Scientist: A tryptophan between two glycines marks this site on the CRISPR-associated endonuclease Cas2 from Candidatus Nitrotoga. The binder is a nanobody, numbered sequentially along its chain.

The target is MLTMICYDITDDRRRNKVARLLEGWGKRVQESVFECHITAIQQRQIFSGIAALIDAEQDKVRYYALCGKDRGKLQILGKGCKTQDIAYWLS

The starting nanobody is QVQLVESGGGLVQAGGSLRLSCTASGRTDLIVYMAWFRQAPGKERDRVSAISANGDRTWYHDSVKGRFTISRDNAKNTVYLQMNSLKPEDTAVYYCAAVGPDNDPYSNDYDYWGQGTQVTVSS

Predicted structure:
């Protein structure tokens, strides 16, 4: 299952630890966004690990699990993808 | 804390094969990478191979590429090192190690270490 993990963590130390943890679980696709191809068991492990690293009063972390039908709706725009339109289908 | 338990070491003839196993328990949700290190007498401890927590990324020291394969079984929290075409130069104590987010997985500064298992390759 493709799981997108997005975070907004202002403290540099906590943010770097979350990013380093997620490097073991997925691919960093933007500064604070990871794509992880993980099982439900692994998703619970990641959630537990991130929860241990963040400050729940200050930090924001969001998880988006994409089923097979929804993966085809993911669209990417960037310097290498000039022919693609922007689509925000998860907001 | 993370506990690491190794098995599978032993004596083998050159050209032979061994499979090392390492089972992790405890706070495994903070593991970023697991790795095998080895230390021969009189030498520094060197990283032999590493695997990411989800198993998607692997790394091999040049001296073992094509002969050793690291893999993991996420359901068992177990990492394996399949060692084929063994050479006398592979003789060492092999250590399982794990690193969390506080340290660089590409250095030798891992957080958690197993007890080590002897691998001896005879001519």
């Amino acid at each position: 299952m493709l799981t997108m993990i997005c975070y907004d963590i202002t403290d540099d130390r906590r943010r770097n630890k979350v990013a380093r943890l997620l490097e073991g679980w997925g691919k960093r696709v933007q500064e604070s966004v990871f794509e992880c191809h993980i099982t439900a068991i692994q998703q619970r492990q990641i959630f537990s690990g991130i929860a241990a690293l963040i400050d729940a009063e200050q930090d924001k972390v969001r998880y988006y699990a994409l089923c097979g039908k929804d993966r085809g709706k993911l669209q990417i725009l960037g310097k290498g993808c000039k022919t693609q339109d922007i689509a925000y289908w998860l907001s | 804390q993370v506990q690491l338990v190794e098995s599978g070491g032993g004596l083998v003839q050159a050209g032979g094969s061994l499979r090392l196993s390492c089972t992790a328990s405890g706070r495994t949700d903070l593991i970023v990478y697991m790795a095998w290190f080895r230390q021969a007498p009189g030498k520094e401890r060197d990283r032999v191979s590493a695997i990411s927590a989800n198993g998607d990324r692997t790394w091999y020291h040049d001296s073992v590429k094509g002969r050793f394969t690291i893999s993991r079984d996420n359901a068992k929290n177990t990492v394996y090192l399949q060692m084929n075409s063994l050479k006398p130069e592979d003789t060492a104590v092999y250590y399982c190690a794990a690193v969390g987010p506080d340290n660089d997985p590409y250095s030798n500064d891992y957080d958690y270490w197993g007890q080590g298992t002897q691998v001896t390759v005879s001519s």

Colleague: All the structures and outcomes here are computed, and none is measured. Swaps are always in the nanobody, and the residues they touch belong to the target.

Scientist: The first round is A53->M, in CDR2. The alanine lies against W25 and makes a backbone hydrogen bond with G24. What happens?

Colleague: Predicted binding is reduced, and no reliable pose emerges. Methionine may need more room than this close backbone approach allows.

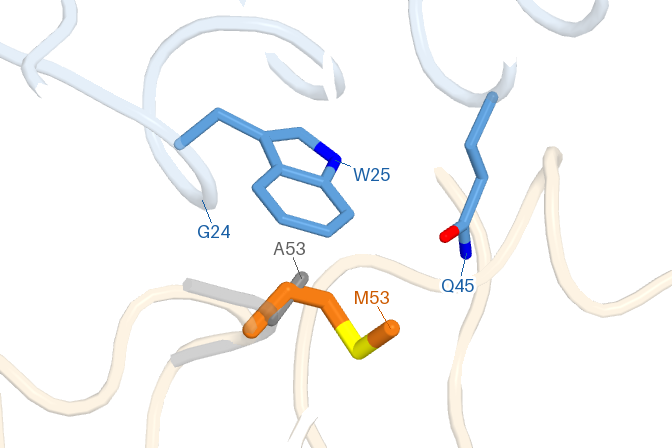
A53->M near target G24, W25 and Q45, with the old side chain gray, the new one orange and target residues blue. These views use one predicted model apiece and draw its polar contacts as dashes; some don't hold up in repeat predictions, and the text doesn't count them.

Scientist: What about A53->S + R57->Y? A53 meets G24 and W25, while R57, also in CDR2, hydrogen-bonds to the backbone of E23 and G26.

Colleague: The pair underperforms badly in silico, with no trustworthy pose. Tyrosine may be unable to replace arginine's bonds, but either swap could be responsible.

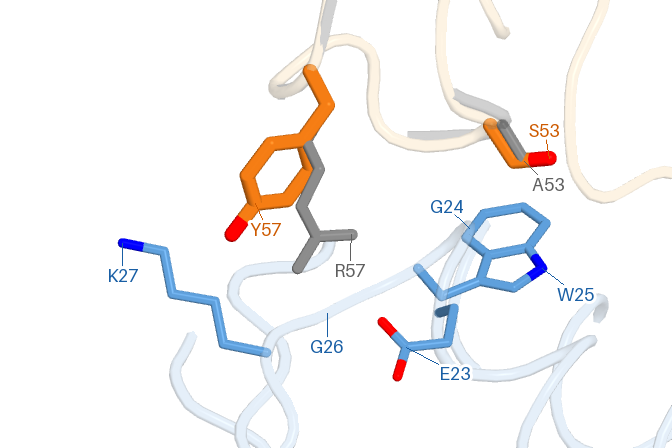
A53->S + R57->Y laid onto the earlier pose, near target E23, G24, W25 and G26.

Scientist: In CDR3, D102 forms a salt bridge with K17. How does D102->F fare?

Colleague: It is predicted to be damaging, and the pose becomes uncertain. Phenylalanine has no charge to offer the lysine, which probably explains the loss.

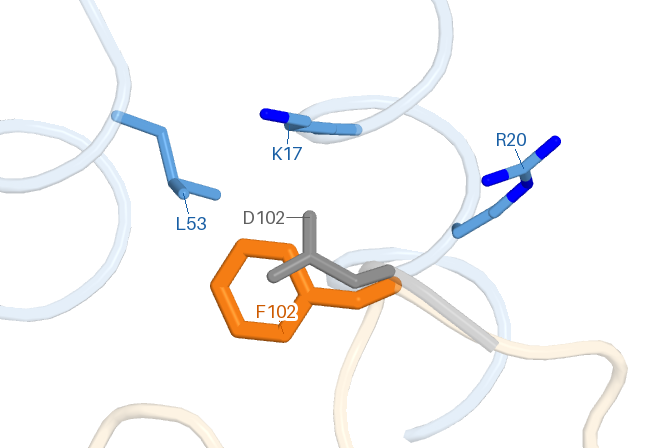
D102->F near target K17, R20 and L53.

Scientist: And D29->N, in CDR1? The aspartate rests on Q45, S48 and G49, hydrogen-bonding to S48 and the G49 backbone.

Colleague: Predicted binding is sharply reduced, without a dependable pose. Asparagine is nearly the same size, so the charge or the paired acceptor oxygens likely matter.

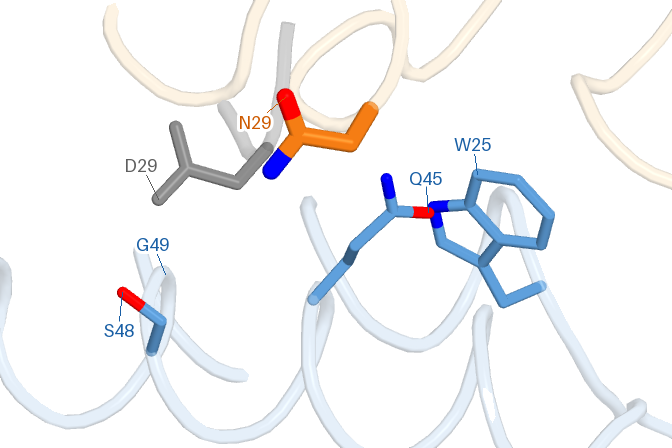
D29->N near target Q45, S48 and G49.

Scientist: Next is A53->K, at the alanine against G24 and W25.

Colleague: It underperforms by a wide margin in silico and finds no convincing pose. Like methionine, lysine is probably too long, and it adds a charge.

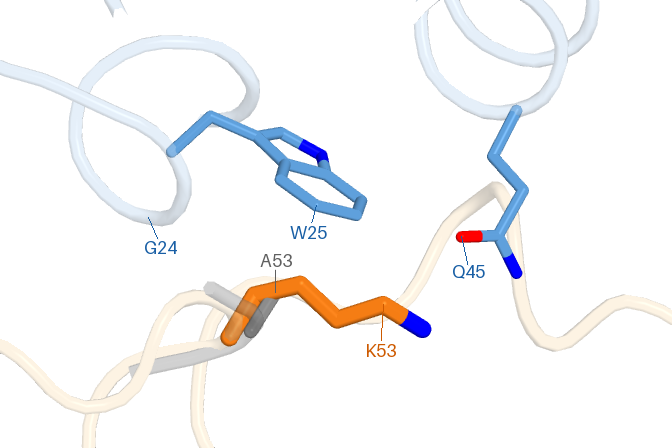
A53->K near target G24, W25 and Q45.

Scientist: Take S52->V + N54->R, both in CDR2. S52 sits on G24. N54 lies against W25 and hydrogen-bonds to the backbone of G24 and W25.

Colleague: Together they are predicted to be very damaging, leaving the pose unresolved. Both add bulk near the target's backbone, so crowding is plausible from either.

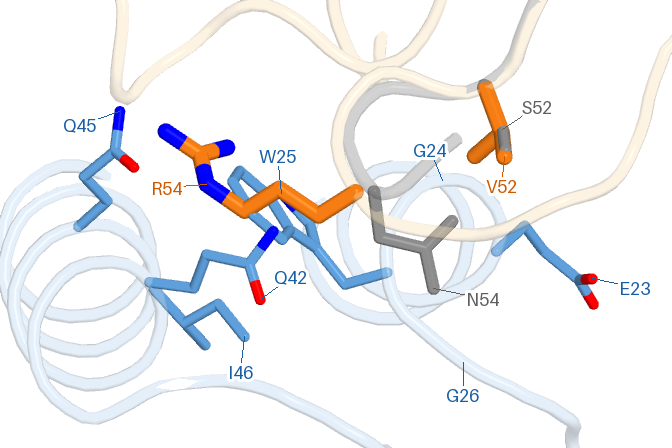
S52->V + N54->R laid onto the earlier pose, near target G24, W25 and Q42.

Scientist: How about R57->K + N103->H? R57 bonds to the E23 and G26 backbone, and N103, in CDR3, only grazes R20.

Colleague: Predicted binding is improved, and this becomes the current lead. K57 keeps both backbone bonds and adds a salt bridge with E23, while H103 still only grazes R20. The bridge is the likelier cause, though neither swap is tested alone.

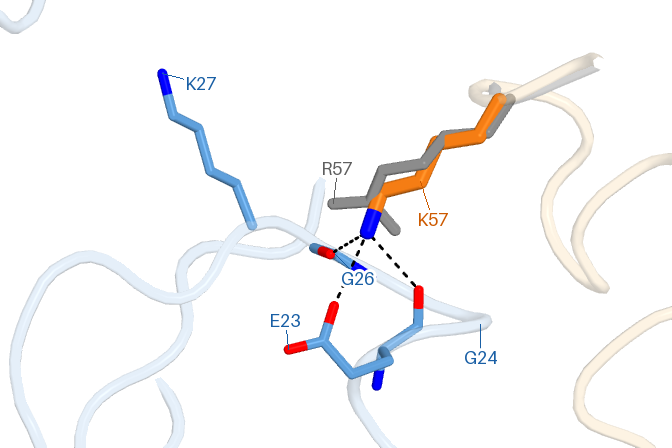
R57->K near target E23, G24 and G26.

Scientist: On that lead, consider V32->A + S52->L. V32, in CDR1, nestles against R20 and L21, and S52 against G24.

Colleague: This underperforms heavily in silico, with no credible pose. Alanine may leave a gap, leucine may crowd G24, or both.

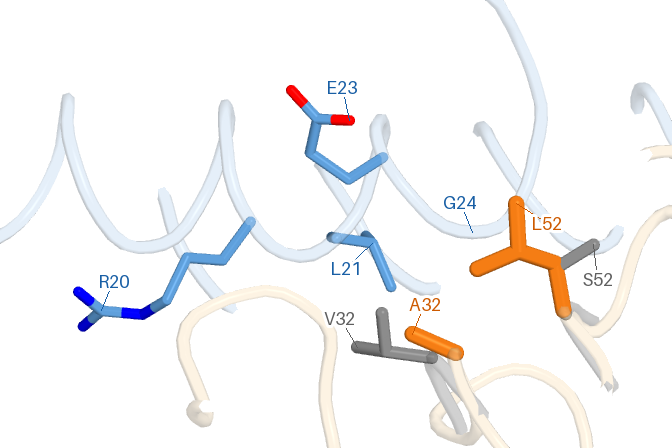
V32->A + S52->L laid onto the earlier pose, near target R20, L21 and G24.

Scientist: What does A53->V do to the alanine's fit against G24 and W25?

Colleague: Predicted binding is greatly reduced, and the complex has no settled pose. Even a small branched side chain appears too much here.

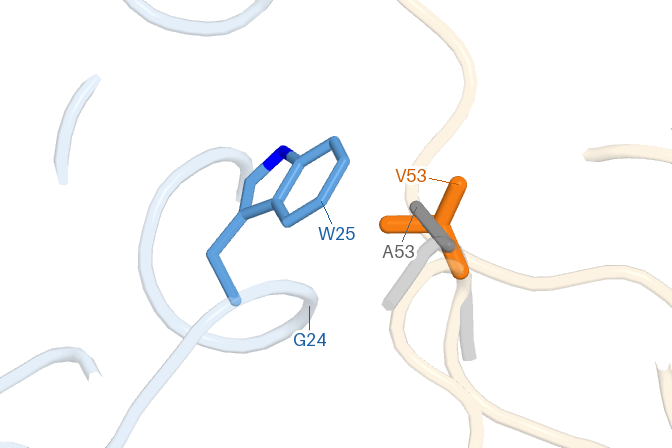
A53->V near target G24 and W25.

Scientist: Now D29->Y. In the current lead, the aspartate touches Q45, S48 and G49 and hydrogen-bonds to S48.

Colleague: Tyrosine underperforms in silico. It touches the same residues but loses the hydrogen bond, and the nanobody's P101 loses contact with L21. Packing apparently cannot replace the aspartate's polar interaction.

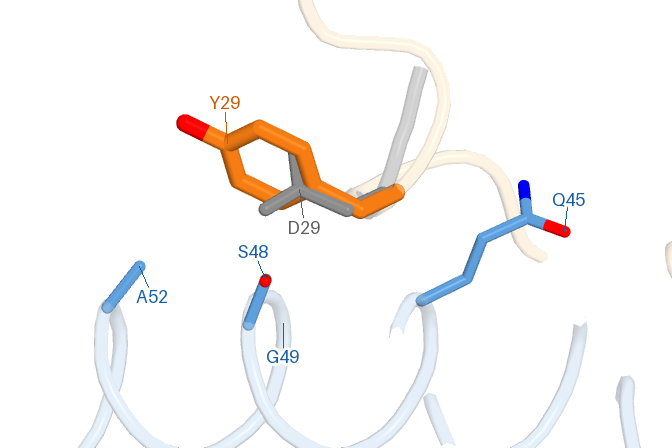
D29->Y near target Q45, S48 and G49.

Scientist: And S52->K by itself, where the serine meets G24?

Colleague: That is predicted to be highly damaging, and no reliable pose remains. Glycine lets a partner come very close, probably too close to fit a lysine.

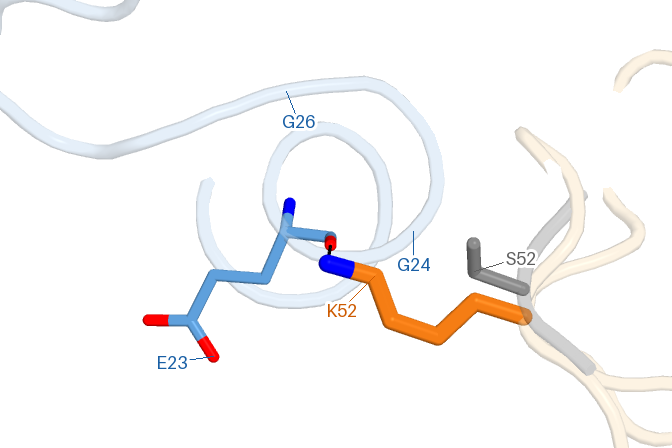
S52->K near target E23, G24 and G26.

Scientist: What of D29->F, replacing the aspartate that bonds to S48 and touches Q45 and G49?

Colleague: Predicted binding is much reduced. The ring lies on S48 and G49 without the hydrogen bond or the Q45 contact, and the nanobody's L30 comes away from G49. With asparagine and tyrosine, this suggests a specific need for the carboxylate.

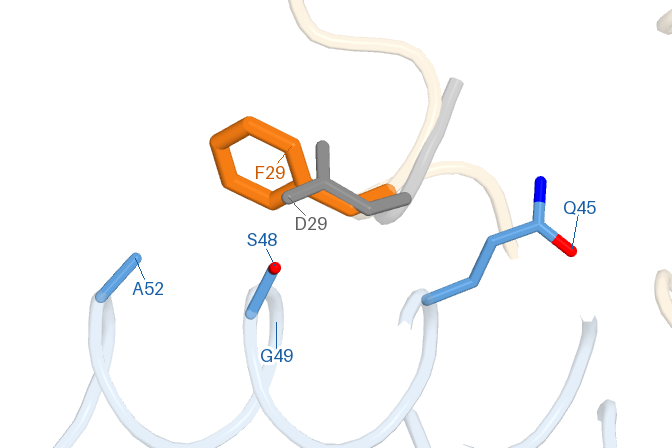
D29->F near target Q45, S48 and G49.

Scientist: Suppose we combine S52->K + A53->T, at the residues facing G24 and W25.

Colleague: The combination falls far short of the current lead in silico, and its pose is uncertain. S52->K alone already does that, so threonine's effect is unknown.

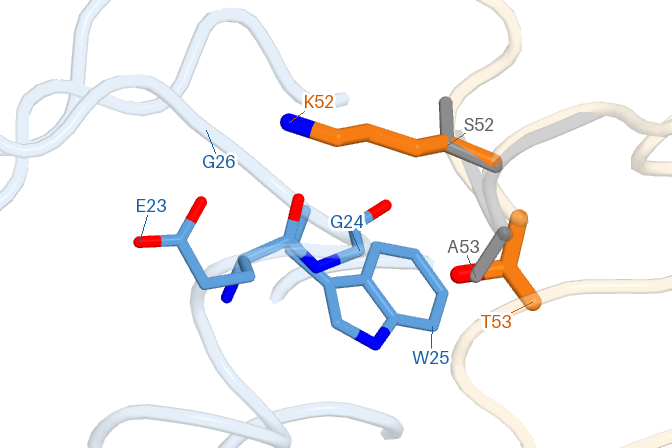
S52->K + A53->T laid onto the earlier pose, near target E23, G24 and W25.

Scientist: Then I31->W + S52->L? I31, in CDR1, just brushes L21 and W25, while S52 rests on G24.

Colleague: They are predicted to be severely damaging, with no dependable pose. Every variant enlarging position 52 has fared poorly, though the tryptophan could also contribute.

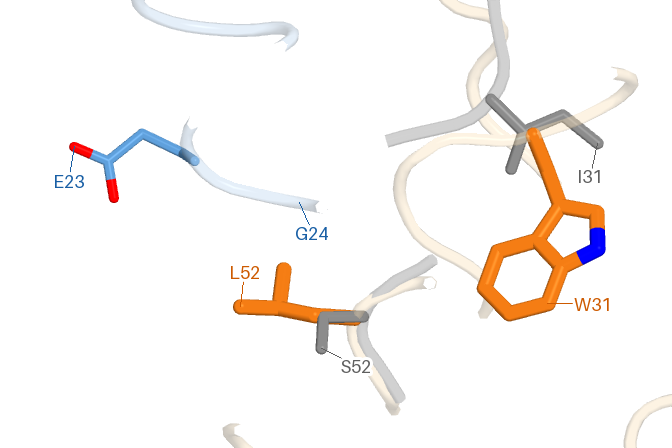
I31->W + S52->L laid onto the earlier pose, near target E23 and G24.

Scientist: How does N54->G fare? The asparagine leans on W25 and bonds to the backbone of both G24 and W25.

Colleague: It outperforms the current lead in silico and takes its place. Glycine keeps only the backbone bond with G24, so the contacts don't explain the gain. Perhaps it lets the loop turn with less strain.

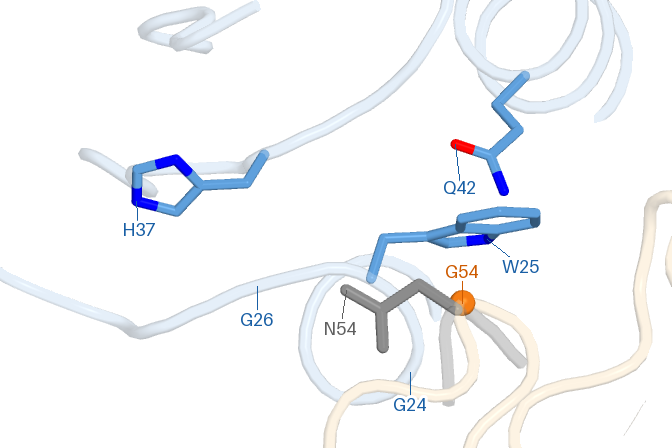
N54->G near target G24, W25 and G26.

Scientist: In CDR1, L30 sits against G49 and L53. What about L30->S?

Colleague: Predicted binding is strongly reduced. Serine loses both contacts and merely skims L21. It is probably too short and polar to cover this hydrophobic patch.

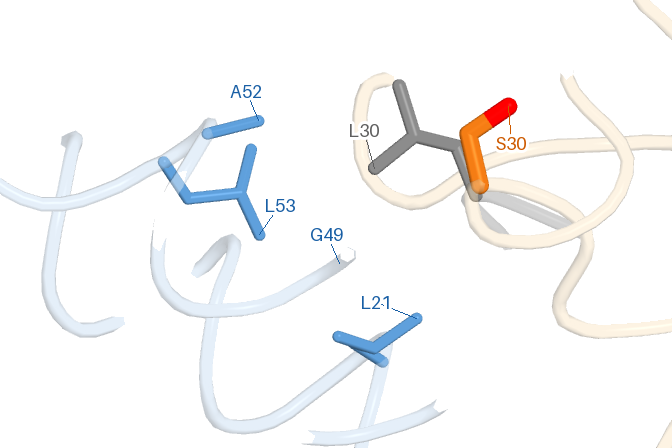
L30->S near target L21, G49 and L53.

Scientist: And R27->V? That CDR1 arginine makes only slight contact with S48 and A52.

Colleague: The swap is predicted to be very damaging. Valine has no steady contact, and the nanobody's D29 stops packing against S48 and G49. Arginine may help hold the loop in position.

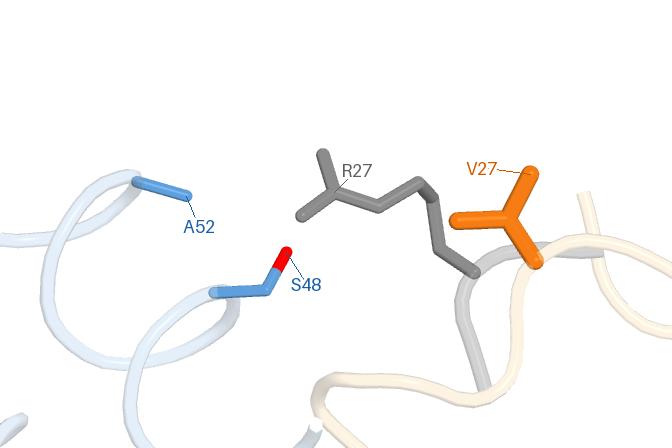
R27->V near target S48 and A52.

Scientist: What happens with Y33->F, where the CDR1 tyrosine lightly touches E23?

Colleague: It is predicted to be advantageous and becomes the current lead. Phenylalanine still hardly touches E23, but the nanobody's V32 now packs against that glutamate. Removing the hydroxyl may let the loop settle closer.

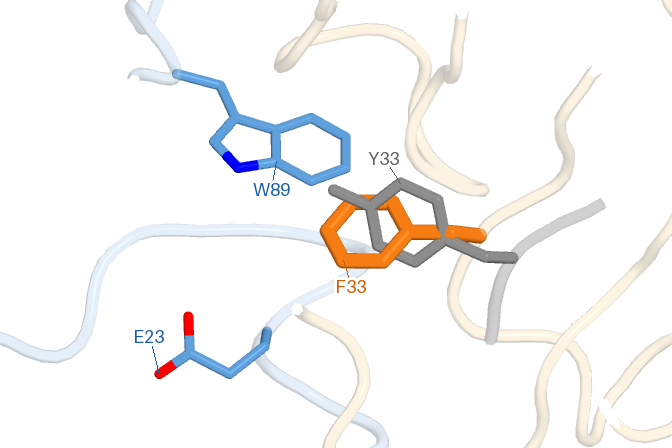
Y33->F near target E23 and W89.

Scientist: Which design comes out best overall?

Colleague: The one carrying Y33->F + N54->G + R57->K + N103->H. It far outperforms the starting nanobody in silico, and its interface is predicted with confidence.

Its sequence is QVQLVESGGGLVQAGGSLRLSCTASGRTDLIVFMAWFRQAPGKERDRVSAISAGGDKTWYHDSVKGRFTISRDNAKNTVYLQMNSLKPEDTAVYYCAAVGPDHDPYSNDYDYWGQGTQVTVSS

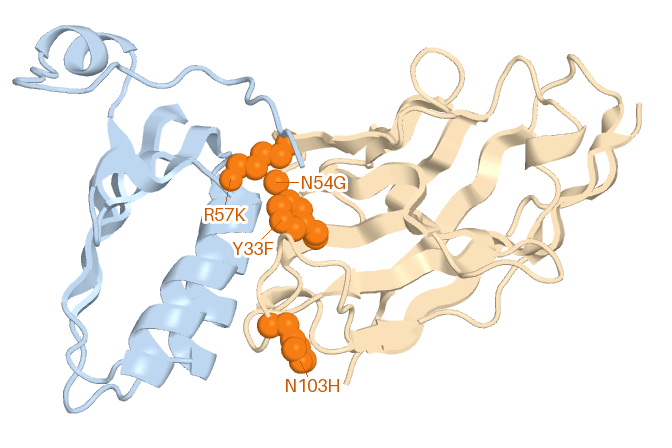
The final complex, with the target pale blue, the nanobody pale orange and the changed side chains as orange spheres.

Scientist: So what does this target want from a binder?

Colleague: The predictions favor small residues against the target's G24 and W25: serine at nanobody position 52, alanine at 53 and glycine at 54, the latter two bonding backbone to backbone with G24. Around them, they favor aspartate at 29 for S48, aspartate at 102 for K17, and a positive side chain at 57, where lysine reaches E23 and the G26 backbone.

Nonpolar packing comes from the nanobody's L30 on G49 and L53, V32 on R20, L21 and E23, and P101 on K17, L21 and L53. Its P105 also meets R20 and its Y106 bonds to E23, though neither these nor P101 is varied. At the edges, the predictions favor phenylalanine at 33 and keeping arginine at 27. They argue against adding bulk at 52 or 53, replacing either aspartate with an uncharged residue, or putting a small polar side chain at 30.